Mutating a minibinder against an ArsR family regulator

The target is an ArsR family transcriptional regulator from Burkholderiales, possibly a single domain of it.

Target sequence: MSASGTSDSDRVFELAAELFGLLSAPIRLRIVCELLDGEQNVGQLTERVGASQPNLSQHLATLYRCGILARRRVGAQVWYRIANDRVQVLCEAVRDGSKI

Starting binder sequence: MSAEERVREIVEENRDNFGEEVLKEAFKEMGFSDSEIEKAIRALKKIHGEKIYEYFQENPEKAFLFVLIVKELLKEAQ

Here is the predicted structure of the unmutated complex.
Amino acid sequence: MSASGTSDSDRVFELAAELFGLLSAPIRLRIVCELLDGEQNVGQLTERVGASQPNLSQHLATLYRCGILARRRVGAQVWYRIANDRVQVLCEAVRDGSKI
Amino acid sequence: MSAEERVREIVEENRDNFGEEVLKEAFKEMGFSDSEIEKAIRALKKIHGEKIYEYFQENPEKAFLFVLIVKELLKEAQ
Repeated sequence: MSASGTSDSDRVFELAAELFGLLSAPIRLRIVCELLDGEQNVGQLTERVGASQPNLSQHLATLYRCGILARRRVGAQVWYRIANDRVQVLCEAVRDGSKI
Repeated sequence: MSAEERVREIVEENRDNFGEEVLKEAFKEMGFSDSEIEKAIRALKKIHGEKIYEYFQENPEKAFLFVLIVKELLKEAQ
């Protein structure tokens, strides 16, 4: 559990390397960046990220299982949002810096 | 120029010979101690292998991403 390792400085660096692996995948980083301004459903994400829906759904599931994203069902639509404030702040920094 | 912007420049300026020393310089610019840097590099290589530096050469923004992730997680660990 990443929270249980916060007092161990070696474990925090391993968590950083693991989180890096999750976010270094271009499609997963793109998904999180598209969600910075609010939740979106799978259709919106598919369109904005430019991936096939099965491929996108696989990455959304990965991000959900690890706790980076939360989701809710509204009718036939599944909506995703960022569930981790640290990831929110981190990805805002990456998005702002990409223009330079 | 922010430390984050300077780190991005360090990574880009050294992409042709990117290696562990360039990554260490990036961490130093962000203000990490030698001990923190050694631990971060050790964790990175343990999980992703030495080939990660070839990846950073082709994707310098990913080296910057790793430095930022370490910064955010270490900040929250305090």

Every structure and every effect of a mutation described here comes from prediction, not measurement.

1. We begin with F66I, in the binder's fifth helix, where Phe66 rests against the target's Ala16, Ala17 and Phe20. The mutation is predicted to be tolerated, and the starting design remains the incumbent, our best so far. Isoleucine gives up Ala17 but keeps the other two, which suggests that an aromatic ring is not essential here.

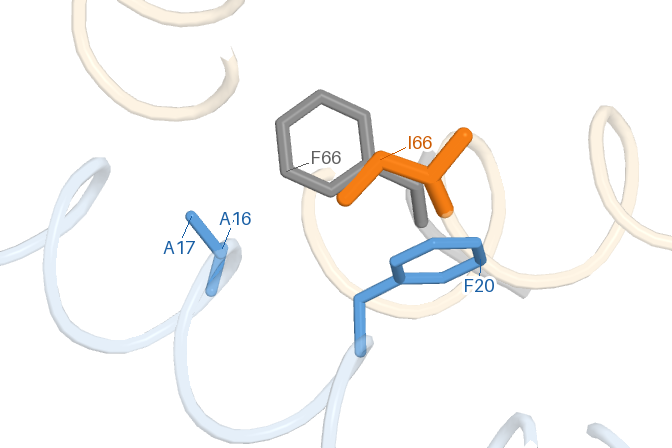
F66I, with the old side chain gray, the new one orange, and the target's Ala16, Ala17 and Phe20 blue. In every panel, a dashed line is a polar contact in that particular model; the text follows the consensus of the predictions, so the two can differ.

2. In the third helix, I47Y replaces an isoleucine lying against the target's Glu14, Ala17 and Glu18. The design comes out level in the prediction, so the incumbent stays. Tyrosine meets the same three residues, and its extra bulk apparently adds little.

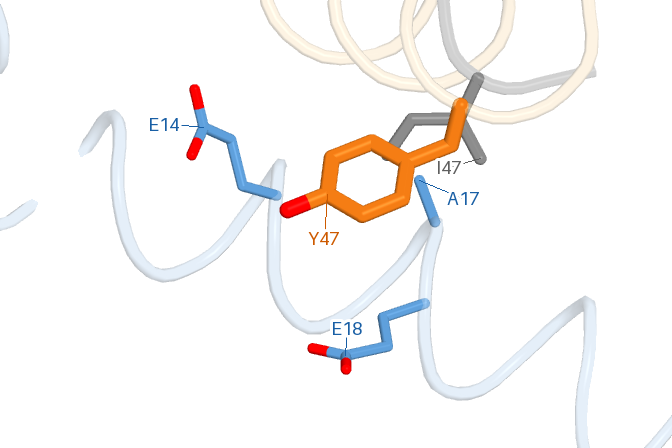
I47Y beside the target's Glu14, Ala17 and Glu18.

3. This design pairs A40L in the third helix with E76A in the fifth, where the old residues touch the target's Phe13 and Arg86, respectively. It is inferior by the score and is dropped. Leucine still meets Phe13, but alanine hardly reaches Arg86, and hydrogen bonds to the target's Ser9 and Ser24 disappear. Either crowding near Phe13 or the loss of an acid near Arg86 could be responsible.

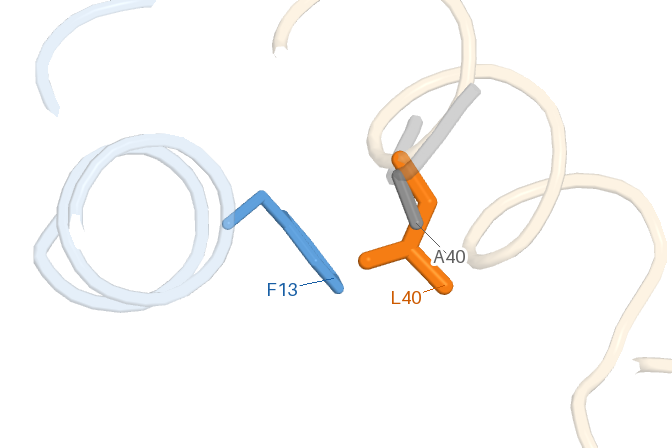
A40L beside the target's Phe13.

4. Now A40L, facing the target's Phe13, comes with H48E, which replaces a third-helix histidine that hydrogen-bonds to the target's Ala17 backbone and touches its Phe20. The pair is predicted to be severely damaging and is discarded. The binder cannot be placed reliably, so there are no new contacts to read. Glutamate cannot donate a hydrogen bond as histidine does, and would bring charge to a nonpolar patch, but its effect is not isolated.

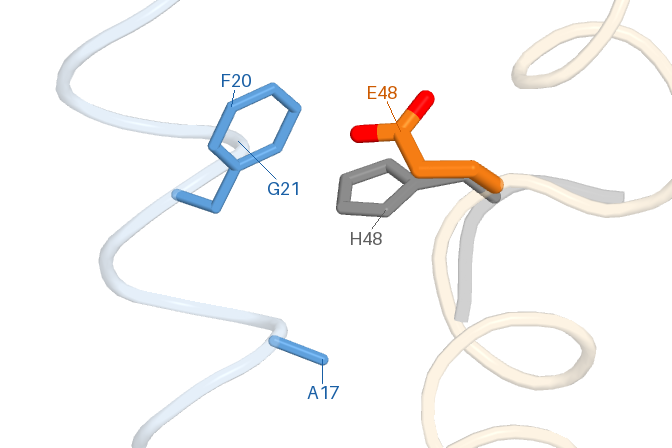
H48E with the target's Ala17, Phe20 and Gly21.

5. I47V shortens the side chain against the target's Glu14, Ala17 and Glu18, while L68P replaces a fifth-helix leucine that only grazes its Leu90, Ala93 and Val94. The design comes out behind the incumbent. Valine loses Glu14, and proline settles against Ala93. Proline's tendency to disrupt helices is a plausible cause, although valine may contribute.

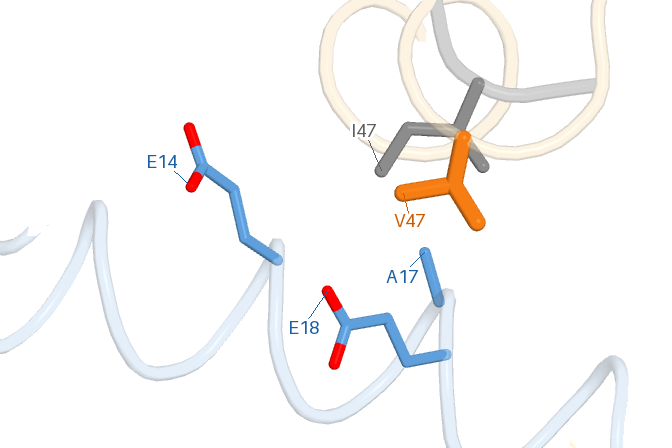
I47V with the target's Glu14, Ala17 and Glu18.

6. V70F enlarges a fifth-helix residue that touches the target's Phe13. The change is computed to be unfavorable, and valine stays. The ring adds a contact with the target's Ala16, but the binder's Phe66 loses that same partner, and its Leu65 parts from the target's Leu23. The ring probably displaces its neighbors.

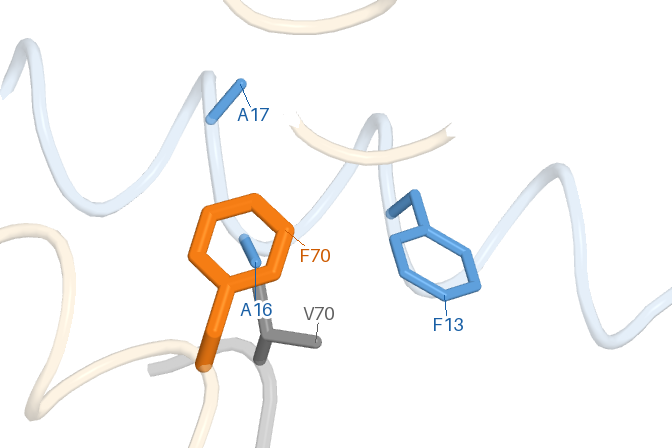
V70F near the target's Phe13, Ala16 and Ala17.

7. Next come L68V, at the fringe of the target's Leu90, Ala93 and Val94, and V70I, against its Phe13. The score is about the same, and neither is kept. Valine meets Ala93 and isoleucine adds the target's Ala16, while a hydrogen bond to its Ser24 is lost elsewhere. Gains and losses may cancel.

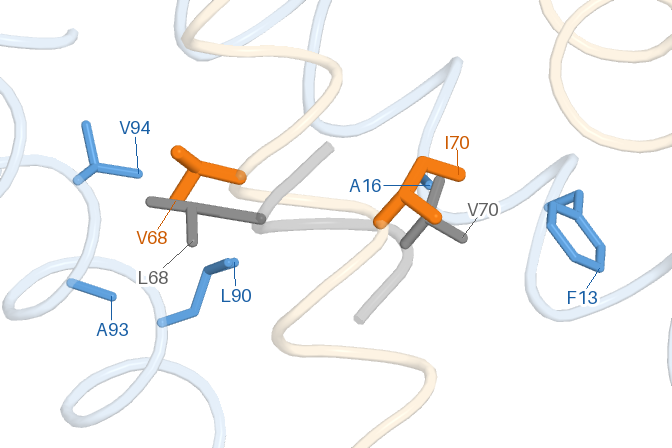
V70I and L68V with the target's Phe13, Ala16, Leu90, Ala93 and Val94.

8. R8W in the first helix and Y55V in the fourth replace residues that hydrogen-bond to the target's backbone, at Gly97 and Ser24 respectively. Together they are predicted to be tolerated, leaving the incumbent in place. Tryptophan only brushes the target's Ile100, and valine has no consistent partner, so neither hydrogen bond seems indispensable.

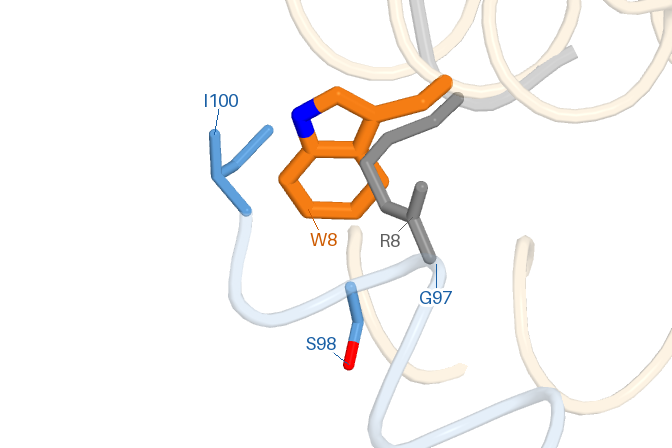
R8W near the target's Gly97, Ser98 and Ile100.

9. K39R and K62M replace two binder lysines. Lys39, in the third helix, hydrogen-bonds to the target's Ser9, forms a salt bridge with its Asp10 and touches its Phe13. Lys62, in the fifth, lies against the target's Phe20 and Ser24, bonding to the latter's backbone. This design comes out ahead and becomes the incumbent. Arginine keeps all three partners, and methionine keeps both without the hydrogen bond. An uncharged chain may suit the surroundings of Phe20 better, but either mutation could carry the gain.

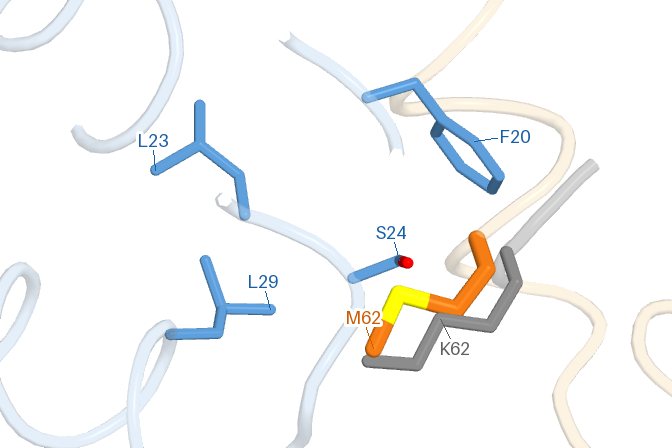
K62M with the target's Phe20, Leu23, Ser24 and Leu29.

10. N59R changes a binder loop residue that has no regular contact with the target. It is predicted to be advantageous and is carried forward. Arginine reaches the target's Pro26, so its length probably helps by extending the edge of the interface.

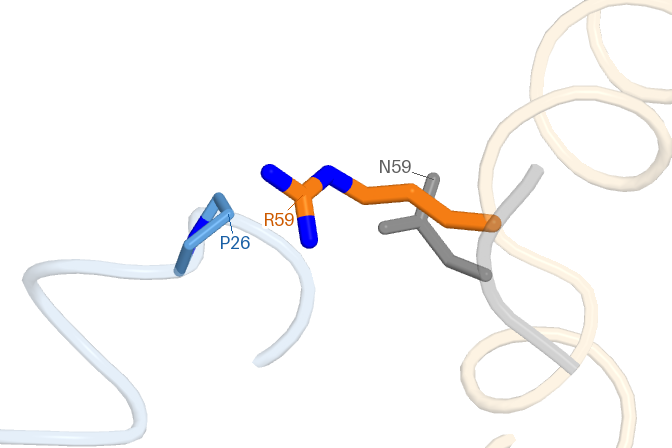
N59R beside the target's Pro26.

11. I47K puts a positive charge where isoleucine meets the target's Glu14, Ala17 and Glu18. The computed effect is neutral, and isoleucine stays. Despite the two nearby acids, lysine touches only Ala17, and the binder's Lys46 loses its salt bridge to Glu14. This stretch of the interface appears forgiving.

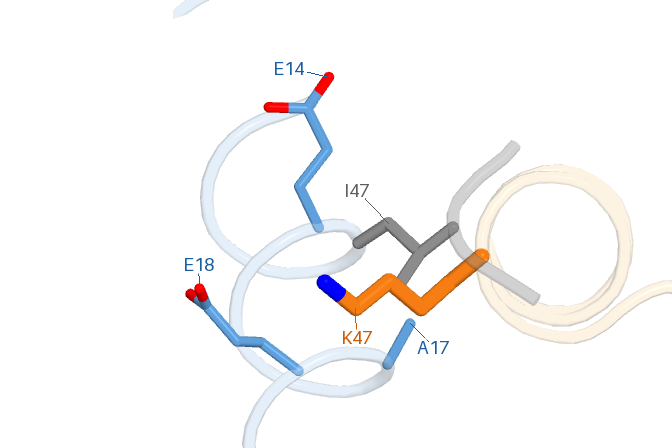
I47K with the target's Glu14, Ala17 and Glu18.

12. F64L trims a fifth-helix phenylalanine with no stable partner on the target. By the score, the design is inferior to the incumbent. Leucine finds no partner either, and the only addition is the binder's Tyr55 leaning on the target's Ser24. The contacts do not explain this result.

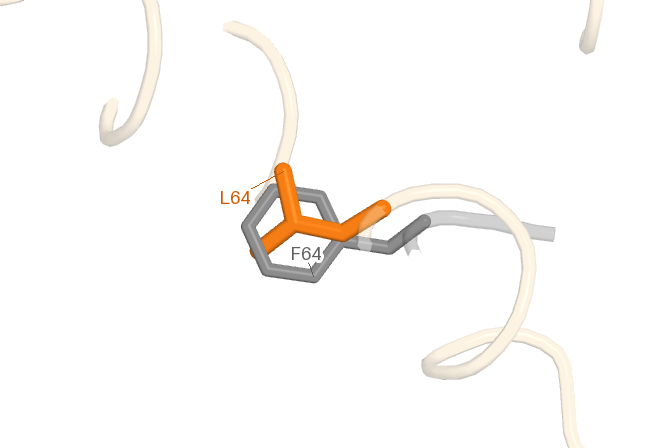
F64L, with no target residue close enough to be drawn.

13. L44F and L73F add two rings, replacing a third-helix leucine against the target's Phe20 and a fifth-helix leucine against its Leu15, Ala16 and Arg86. The pair is computed to be unfavorable and is set aside. The binder's Phe44 keeps Phe20, while its Phe73 trades Arg86 for the target's Val12 and Leu19. As with V70F, the binder's Phe66 loses Ala16, which hints at crowding, though we cannot say by which ring.

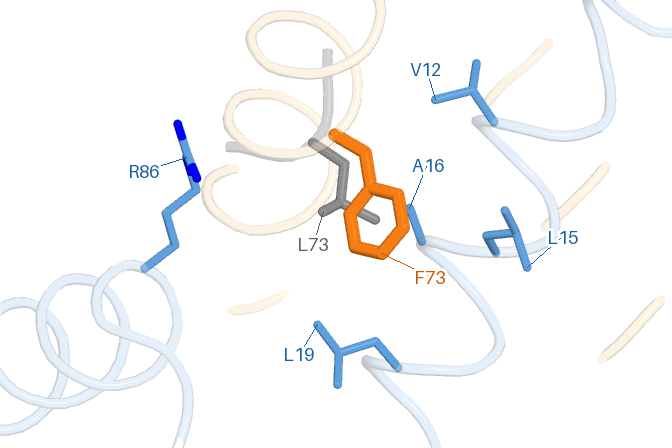
L73F with the target's Val12, Leu15, Ala16, Leu19 and Arg86.

14. R8F replaces the first-helix arginine, which in the incumbent rests on the target's Gly97. The prediction is essentially unchanged, so the mutation is not adopted. Phenylalanine touches both Gly97 and the neighboring Ser98, apparently too small an addition to matter alone.

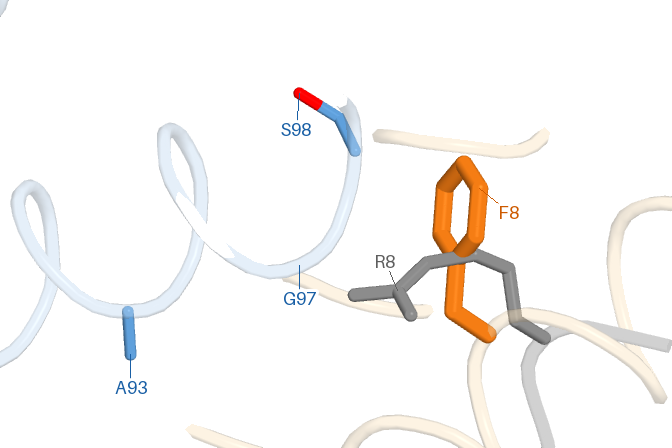
R8F near the target's Ala93, Gly97 and Ser98.

15. Here R8F and F64L come together, replacing the arginine on the target's Gly97 and the phenylalanine without a partner. The combination is superior by the score and becomes the incumbent. The binder's Phe8 again meets the target's Gly97 and Ser98, but now its Leu64 and Glu5 also reach Gly97, and its Leu68 gains the target's Ala93. Separately, one mutation is neutral and the other unfavorable, so they seem to cooperate, perhaps by letting the first and fifth helices settle against this end of the target.

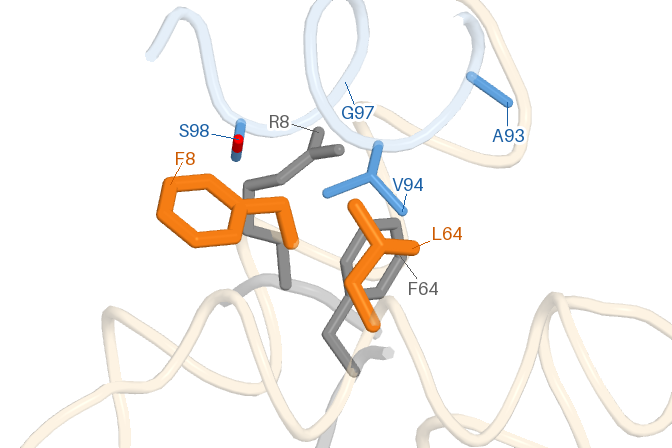
R8F and F64L with the target's Ala93, Val94, Gly97 and Ser98.

16. L68V shortens the fifth-helix leucine that now lies against the target's Ala93 and Val94. It comes out ahead in the prediction and is kept. Valine touches the target's Leu90 and Val94, while the binder's Glu4 picks up Ala93 and its Leu64 reaches Val94. The smaller side chain may allow a closer approach. The same mutation brings no gain alongside V70I in design 7, so its benefit probably depends on its surroundings.

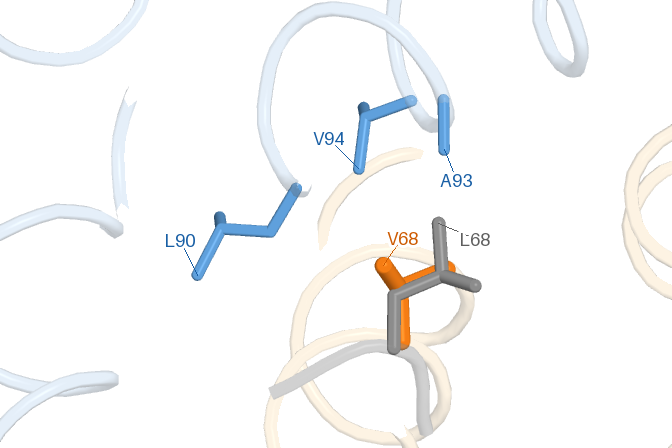
L68V with the target's Leu90, Ala93 and Val94.

The best design overall is design 16, which carries R8F, K39R, N59R, K62M, F64L and L68V. It comes out far ahead of the start, with a confidently predicted interface.

Final binder sequence: MSAEERVFEIVEENRDNFGEEVLKEAFKEMGFSDSEIERAIRALKKIHGEKIYEYFQERPEMALLFVVIVKELLKEAQ

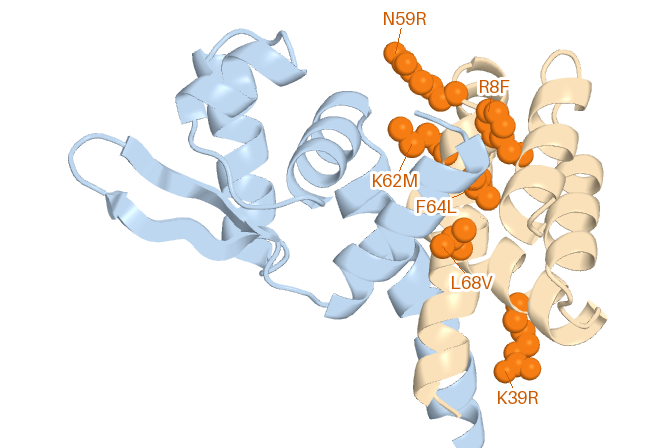
The final complex, with the target pale blue, the binder pale orange, and side chains that differ from the start as orange spheres.

The predictions favor a binder that covers the target's Phe13, Ala16 and Phe20 with closely fitting nonpolar side chains, here Ala40, Leu44, Leu65, Phe66, Ile69, Val70 and Leu73. Polar binder residues border that core: Arg39, Lys46 and Glu76 pair with the target's Asp10, Glu14 and Arg86, and His48 bonds to the target's Ala17 backbone.

At the edges, the predictions favor the binder's Met62 together with its Arg39, and a long Arg59 reaching the target's Pro26. Against the target's stretch from Leu90 to Ser98, they favor the binder's aromatic Phe8 combined with the smaller Leu64 and Val68. Binder position 47 accepts tyrosine or lysine, and position 66 accepts isoleucine.

The predictions disfavor phenylalanine at binder position 70, and Leu64 without Phe8. On the weaker evidence of paired mutations, they also argue against extra bulk at binder positions 40, 44 and 73, an acid at 48, proline at 68, and removal of the acid at 76.